The target was a DUF2057 domain-containing protein from Shewanella.

Target sequence: MRTTLFSKILVGASFIISTMTISMTTTAATLKGTETLNVVSINGQAIKTIKPVQLPEGKVLVEVRYQDLFSYRADDNGTWIKSEPLFFILDVATQSDYQISTPELASEADAKRFINNPRIQLSVDGTTPQLLALQNNRQLMAGLLLSHAAK

Starting minibinder sequence: NEAEEEEEEIFRKILRLMAGIEILDELEKEAGDDEEARRIIRKMKSELRKELLKYVAKFLRLMDSQ

Co-folded model of the target and the binder:
Amino acid sequence: MRTTLFSKILVGASFIISTMTISMTTTAATLKGTETLNVVSINGQAIKTIKPVQLPEGKVLVEVRYQDLFSYRADDNGTWIKSEPLFFILDVATQSDYQISTPELASEADAKRFINNPRIQLSVDGTTPQLLALQNNRQLMAGLLLSHAAK
Amino acid sequence: NEAEEEEEEIFRKILRLMAGIEILDELEKEAGDDEEARRIIRKMKSELRKELLKYVAKFLRLMDSQ
Repeated sequence: MRTTLFSKILVGASFIISTMTISMTTTAATLKGTETLNVVSINGQAIKTIKPVQLPEGKVLVEVRYQDLFSYRADDNGTWIKSEPLFFILDVATQSDYQISTPELASEADAKRFINNPRIQLSVDGTTPQLLALQNNRQLMAGLLLSHAAK
Repeated sequence: NEAEEEEEEIFRKILRLMAGIEILDELEKEAGDDEEARRIIRKMKSELRKELLKYVAKFLRLMDSQ
């Protein structure tokens, strides 16, 4: 009850500030990956930073890549385990913050198993993550061809 | 209608880009040890793949709107 009242007060104060930033409230959501799960492109537009990426509203094609360095010795180079490009479609709501991550992958064997059947965690606004299957390029194109043929 | 014509046009563009990438794949195999040719071909494939994904994204949004 009382938190609802404080929420209304906070919304009111934010509204006053927001009137000077109305254009910012029409900005779509953000997407953030991790050091091992990088966002590579959004709707085919390359992403060159690890900072949260602005997303348009609606269906968005997200390209990611998994990579991690595994070392069993004091060897600076170690062994890189890298995935092919992987994709998912995200239904983006305005003003939402999306975060993606892998499950914990502690070994090369874990990483290789992940790459063979990639499933990531998706969190919206800090909520409990949901599992999301990724598609490789072949699976993405096959799905597109099948969808067109169904018409 | 115009939406169906646009969707079909985008789909044809997607098919052409896929075919172009396949041709570049074959050219890369034929380049053998010519590292400069392979580098150029890989860069061309990268540009076509970026363009392909842009059209795939457009196609997905059009399908959803119908």

Every statement about binding is a prediction drawn from a modelled interface, with structures and outcomes alike computed rather than measured.

The first mutant, Phe11Val + Lys50Met, was predicted to bind far better than the starting design. In the binder's first helix, Phe11 had rested against target Leu144, Leu145 and His148, whereas the smaller valine touched only His148. Binder Glu7 now lay against that histidine and hydrogen-bonded to it, perhaps because removing the ring made room. In the second helix, Met50 settled against target Gly44, which the lysine had only grazed, while binder Met63 lost contact with target Ser147. Neither replacement could be credited alone, and both were carried forward in the current lead.

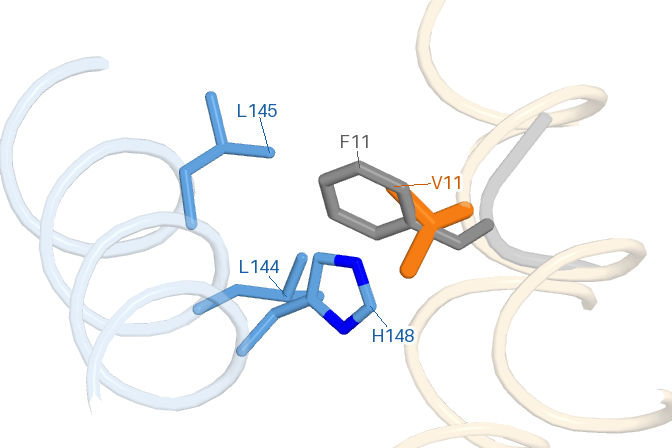
Phe11Val is shown with target Leu144, Leu145 and His148, with the old side chain in gray, the new one in orange and target residues in blue. Throughout, dashed lines are the polar contacts of just the one model drawn; only those that persist from model to model count as bonds in the text.

With Met63Arg, the modelled interaction got stronger. The methionine, near the end of the second helix, had no stable partner in the current lead. Arginine hydrogen-bonded to both the backbone and the side chain of target Ser147 and lay against target Lys151. Its long reach and hydrogen-bond donors apparently outweighed the cost of bringing like charges together. This mutant became the current lead.

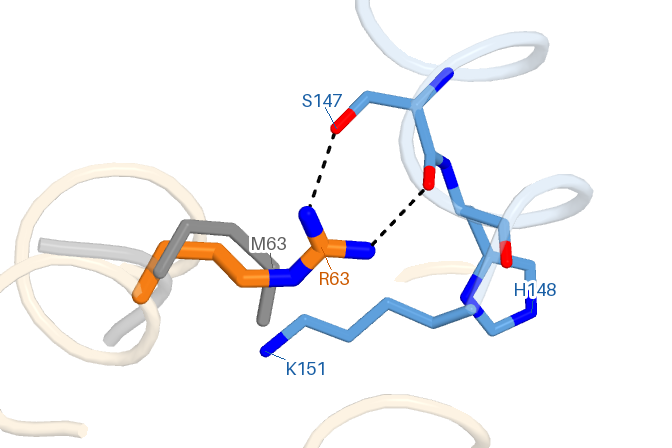
Met63Arg is shown with target Ser147, His148 and Lys151.

Leu52Asn + Phe59Tyr was predicted to be harmless but no improvement, and was not kept. In the second helix, Asn52 gave up most of the leucine's contact with target Met141. Tyr59 preserved the ring's packing against target Leu144 and His148 and added a hydrogen bond to the His148 backbone, while binder Met50 gained contact with target Ala46. The gains may have offset the loss, or each may have mattered little.

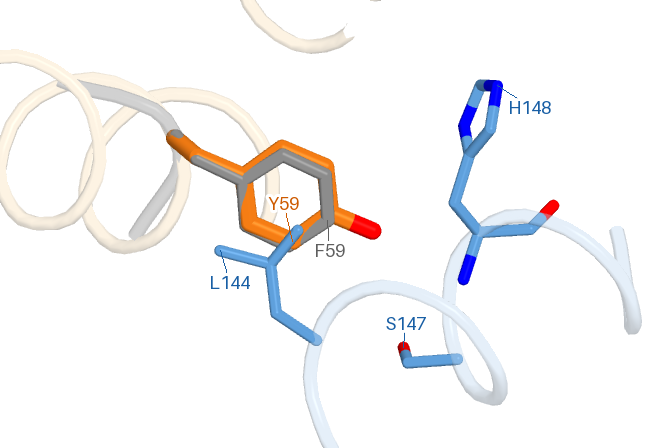
Phe59Tyr is shown with target Leu144, Ser147 and His148.

Leu53Asn left predicted binding about the same. This second-helix leucine had touched target Gly44, Leu61 and Phe87. Asparagine retained Leu61 and Phe87 and formed a hydrogen bond to target Glu63, and binder Met50 reached target Ser41. A polar side chain was probably tolerated because it found a partner beside the hydrophobic patch. The current lead was unchanged.

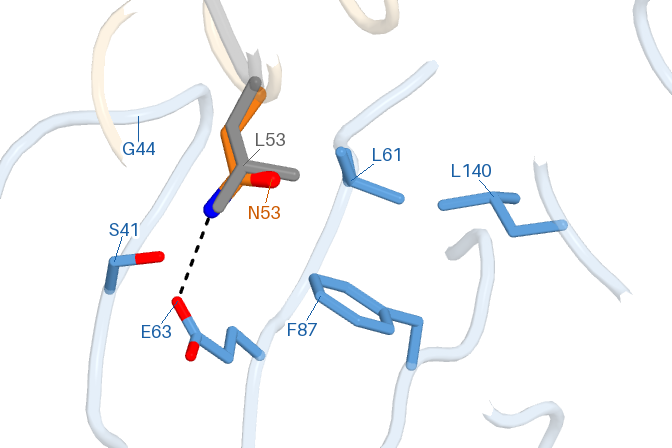
Leu53Asn is shown among target Ser41, Gly44, Leu61, Glu63, Phe87 and Leu140.

Ile14Tyr + Val56Met was strongly disfavored by the calculation and was discarded. Tyr14, in the first helix, kept the isoleucine's contact with target Leu144 and extended to Met141. Val56, in the second, had nestled among target Leu61, Leu140, Met141 and Leu144, but methionine there no longer met Met141. Binder Leu52 also parted from target Met141 and binder Leu53 from target Leu61, and binder Glu8 lost its hydrogen bond to target His148. These scattered losses suggested that one or both larger side chains crowded a closely fitted surface.

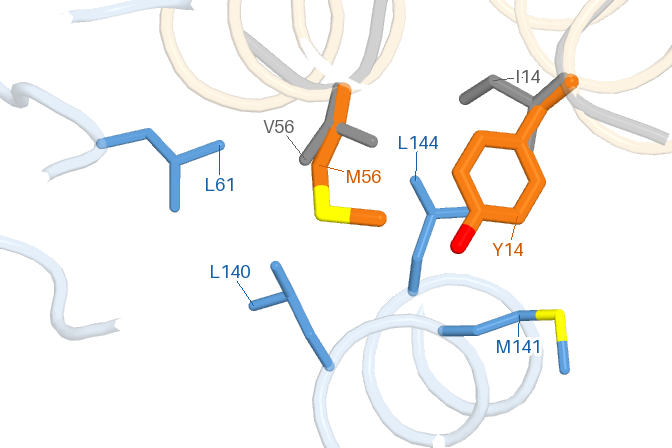
Ile14Tyr + Val56Met is shown with target Leu61, Leu140, Met141 and Leu144.

Val11Asn + Leu60Arg was predicted to bind far worse than the current lead. Val11 had touched target His148, and Leu60, in the second helix, had rested on target Ile89. The mutant could not be placed reliably on the target, so its new contacts were unknown. Putting a charge against isoleucine was a plausible cause, although the polar replacement at position 11 could also have contributed.

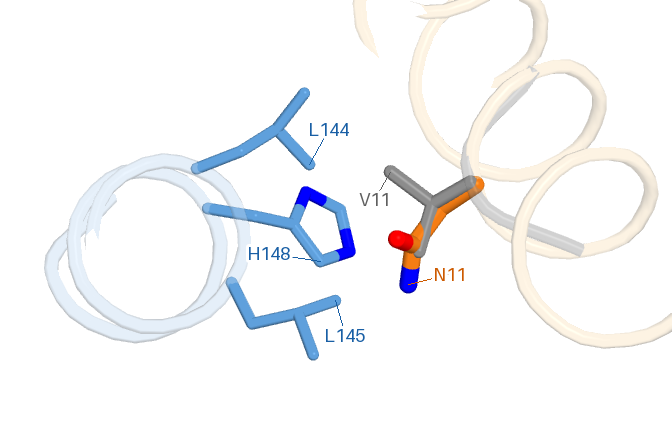
Val11Asn is laid onto the earlier design's pose, beside target Leu144, Leu145 and His148.

For Ala57Gln + Leu60Phe, the modelled interaction got much weaker, and the binder sat differently on the target. Ala57, in the second helix, had fitted against target Asn43, but glutamine found no lasting contact. Phe60 met target Met141 and Leu145 instead of the leucine's partner, Ile89. The original arrangement may have lacked room for one or both larger residues, and neither was retained.

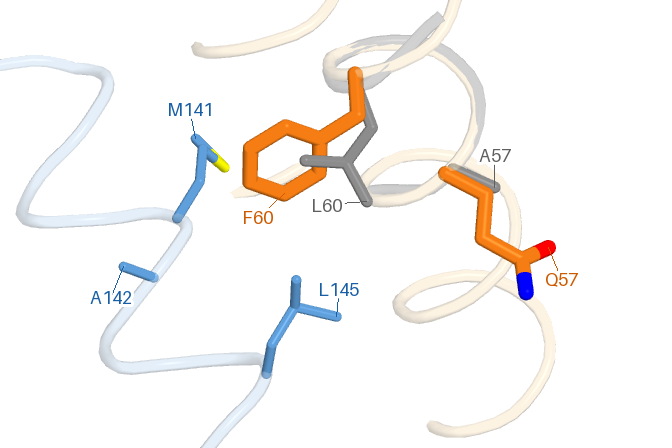
Ala57Gln + Leu60Phe is shown with target Met141, Ala142 and Leu145, with the old binder laid onto the new pose.

Glu7Ala was predicted to be harmful. The first-helix glutamate had both packed against target His148 and hydrogen-bonded to it, whereas alanine scarcely reached it. Binder Arg63 also exchanged its hydrogen bonds to target Ser147 for bonding to His148. Glu7, which was kept, thus appeared to matter both directly and by helping to organize the polar contacts nearby.

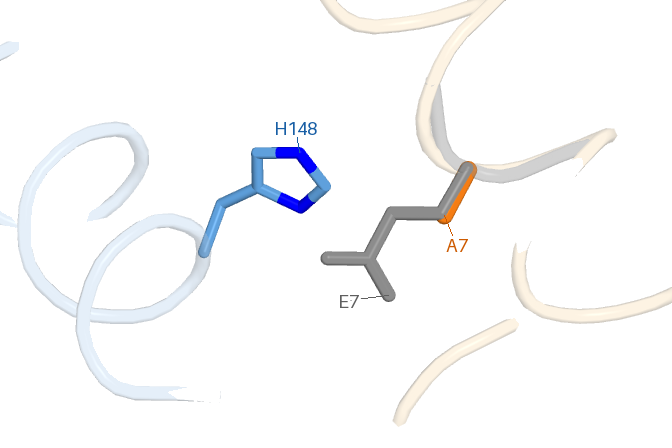
Glu7Ala is shown beside target His148, with the old binder laid onto the new pose.

Arg61Gln + Leu62Val was neutral in the calculation and was not adopted. Both sites lay late in the second helix. Position 61 only brushed target Asn43 and Lys59 with either side chain, and position 62 had no persistent contact before or after, which probably explained the tolerance. Binder Gln66 gained a hydrogen bond to target Lys151 without evident net benefit.

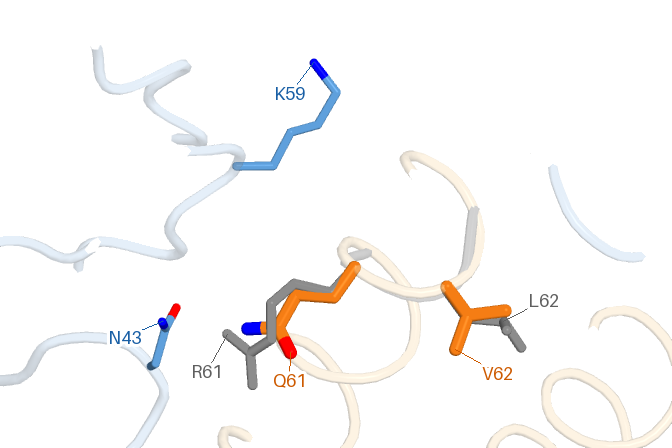
Arg61Gln + Leu62Val is shown with target Asn43 and Lys59.

Arg49Gln made no appreciable difference to the modelled interaction. The second-helix arginine had no regular target partner, while glutamine hydrogen-bonded to target Asn137. Such a bond may bring little when it merely replaces bonds to water. The current lead kept its arginine.

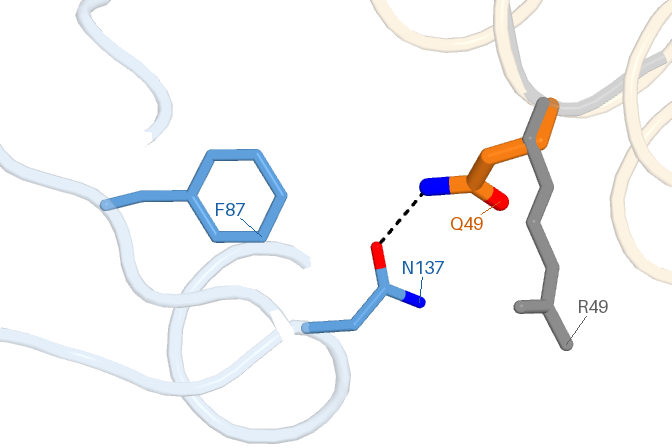
Arg49Gln is shown with target Phe87 and Asn137.

Leu15Lys + Ala57Tyr was disfavored by the calculation and set aside. Leu15, in the first helix, had made hydrophobic contact with target Leu145, which lysine largely lost. Tyr57 still touched target Asn43 but found no additional partner despite its size. Lost packing at position 15, excess bulk at position 57, or both could have accounted for the decline.

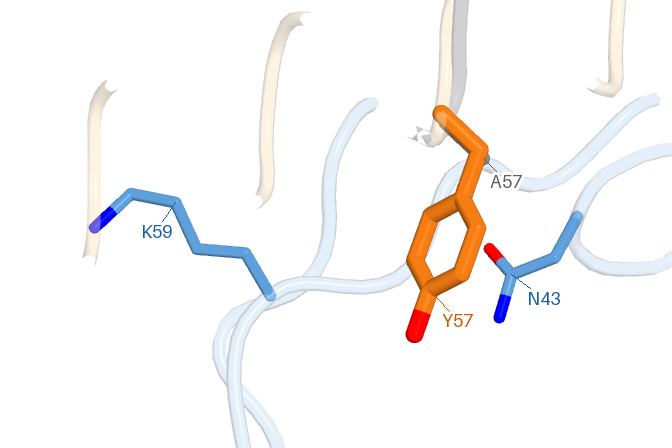
Ala57Tyr is shown with target Asn43 and Lys59.

Val11Phe + Met44Arg was predicted to bind worse than the current lead. The restored phenylalanine again touched target Leu144 and Leu145 as well as His148. However, binder Glu7 lost its packing and hydrogen bond with His148, and binder Leu15 lost Leu145. Position 44, in the second helix, had no sustained target contact as either residue. The likelier explanation was therefore that the ring displaced useful neighbors, although an indirect effect of Arg44 was not excluded.

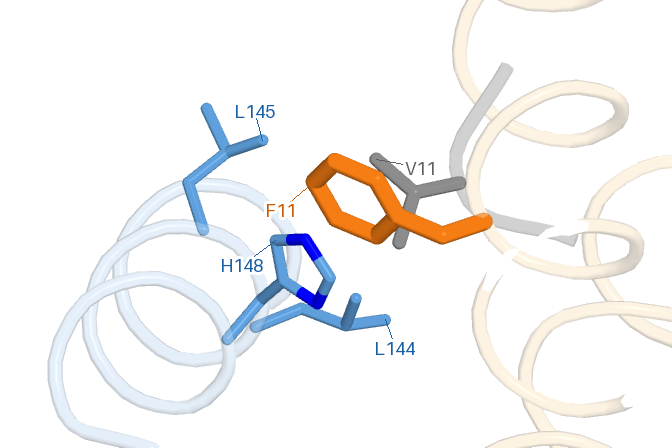
Val11Phe is shown with target Leu144, Leu145 and His148.

Val11Phe + Asp64Ala made the modelled interaction much weaker and was also dropped. Phe11 made the same contacts as in the preceding mutant, and packing was again lost between binder Glu7 and target His148 and between binder Leu15 and target Leu145. Ala64, near the end of the second helix, still touched target Lys59 but could not form the aspartate's salt bridge. New contacts from binder Met50 to target Ala46 and binder Arg61 to Lys59 did not compensate, nor did separating the like charges of binder Arg63 and target Lys151. The steeper decline than with Val11Phe + Met44Arg suggested that the salt bridge was valuable.

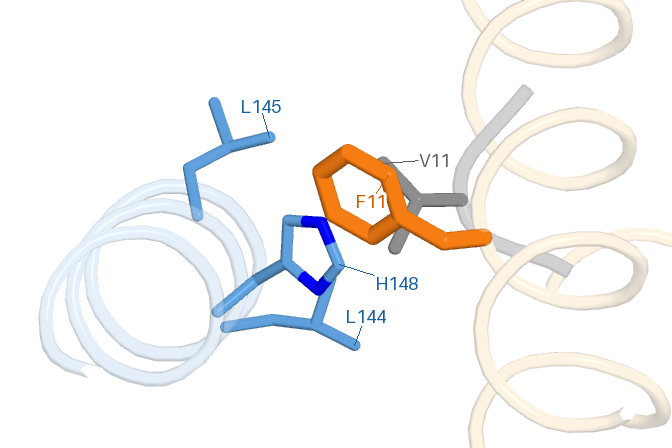
Val11Phe is shown beside target Leu144, Leu145 and His148.

Arg61Gln + Arg63Met was predicted to be harmful. Gln61, like the arginine before it, only skimmed target Asn43 and Lys59. Met63 lost the hydrogen bonds to target Ser147 and most of the contact with target Lys151. Because Arg61Gln had been tolerated in an earlier pair and Met63Arg had helped on its own, the reversal at position 63 was the probable cause. Both arginines stayed.

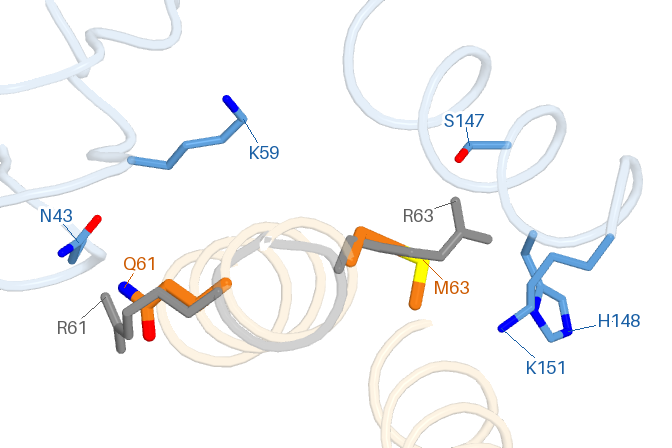
Arg61Gln + Arg63Met is shown with target Asn43, Lys59, Ser147, His148 and Lys151.

After Arg63Gly, the modelled interaction was weaker than in the current lead. Glycine retained none of the arginine's contacts with target Ser147 and Lys151, and the adjacent salt bridge from binder Asp64 to target Lys59 disappeared too. This single replacement supported the value of Arg63, though glycine may also have loosened the end of the helix.

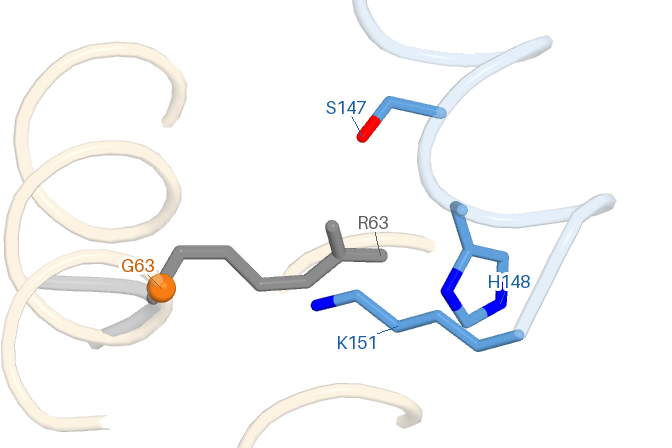
Arg63Gly is shown with target Ser147, His148 and Lys151.

Glu8Arg was predicted to be harmless, with no gain, and was not carried forward. The first-helix glutamate had lain against target His148 and hydrogen-bonded to it, whereas arginine made only glancing contact. Similar contacts thus seemed more dispensable at position 8 than at position 7, possibly because their loss here left the bonds between binder Arg63 and target Ser147 intact.

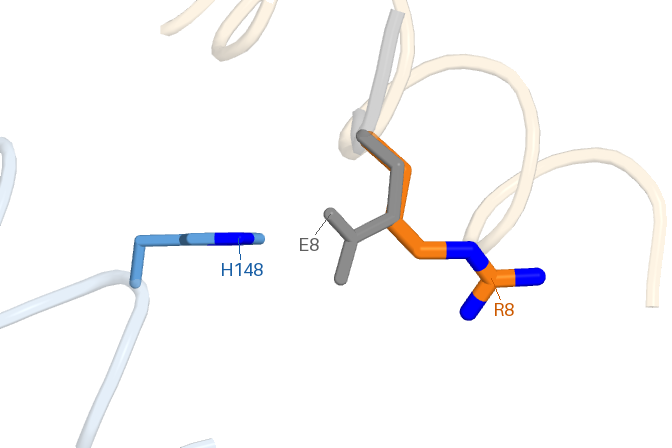
Glu8Arg is shown with target His148.

The best design overall carried Phe11Val + Lys50Met + Met63Arg. It was predicted to bind far better than the starting design, and its interface was modelled with confidence.

Final sequence: NEAEEEEEEIVRKILRLMAGIEILDELEKEAGDDEEARRIIRKMKSELRMELLKYVAKFLRLRDSQ

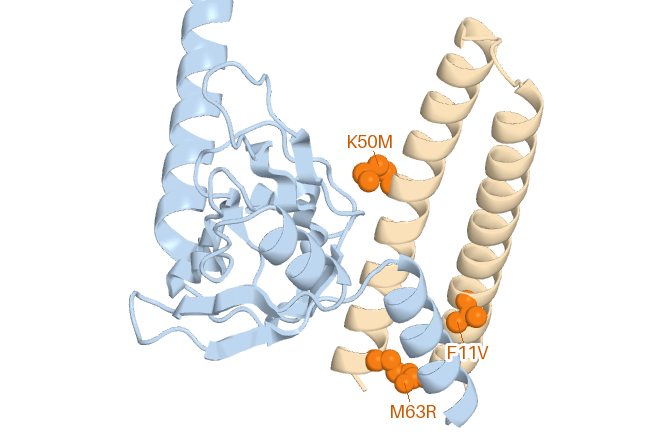
The whole final complex is shown with the target in pale blue, the binder in pale orange and the side chains that differ from the start as orange spheres.

Taken together, the predictions favored a closely fitted hydrophobic core. Binder Ile14, Leu15, Met18, Leu52 and Phe59 covered target Met141, Leu144 and Leu145, while binder Val56 sat between that helical surface and target Leu61. Binder Leu53 and Leu60 met the target's strands at Leu61, Phe87 and Ile89, and the small binder Ala57 fitted against target Asn43. Around this core, the calculation favored Glu7 as a hydrogen-bond partner for target His148, Arg63 as a long donor to target Ser147 and, on the evidence of paired replacements, a compact Val11 and an acidic Asp64 opposite target Lys59. Binder Met50 had no steady contact in the final model, so its contribution remained uncertain.

Binder positions 8, 49, 52, 53, 59, 61 and 62 tolerated the replacements in the neutral mutants, but new hydrogen bonds there brought no net predicted gain. The predictions argued against stripping the polar side chains from positions 7, 63 and probably 64. With the caution that these changes were tested only in pairs, they also argued against extra bulk at positions 11, 14, 56, 57 and 60, and against positive charges in place of Leu15 or Leu60.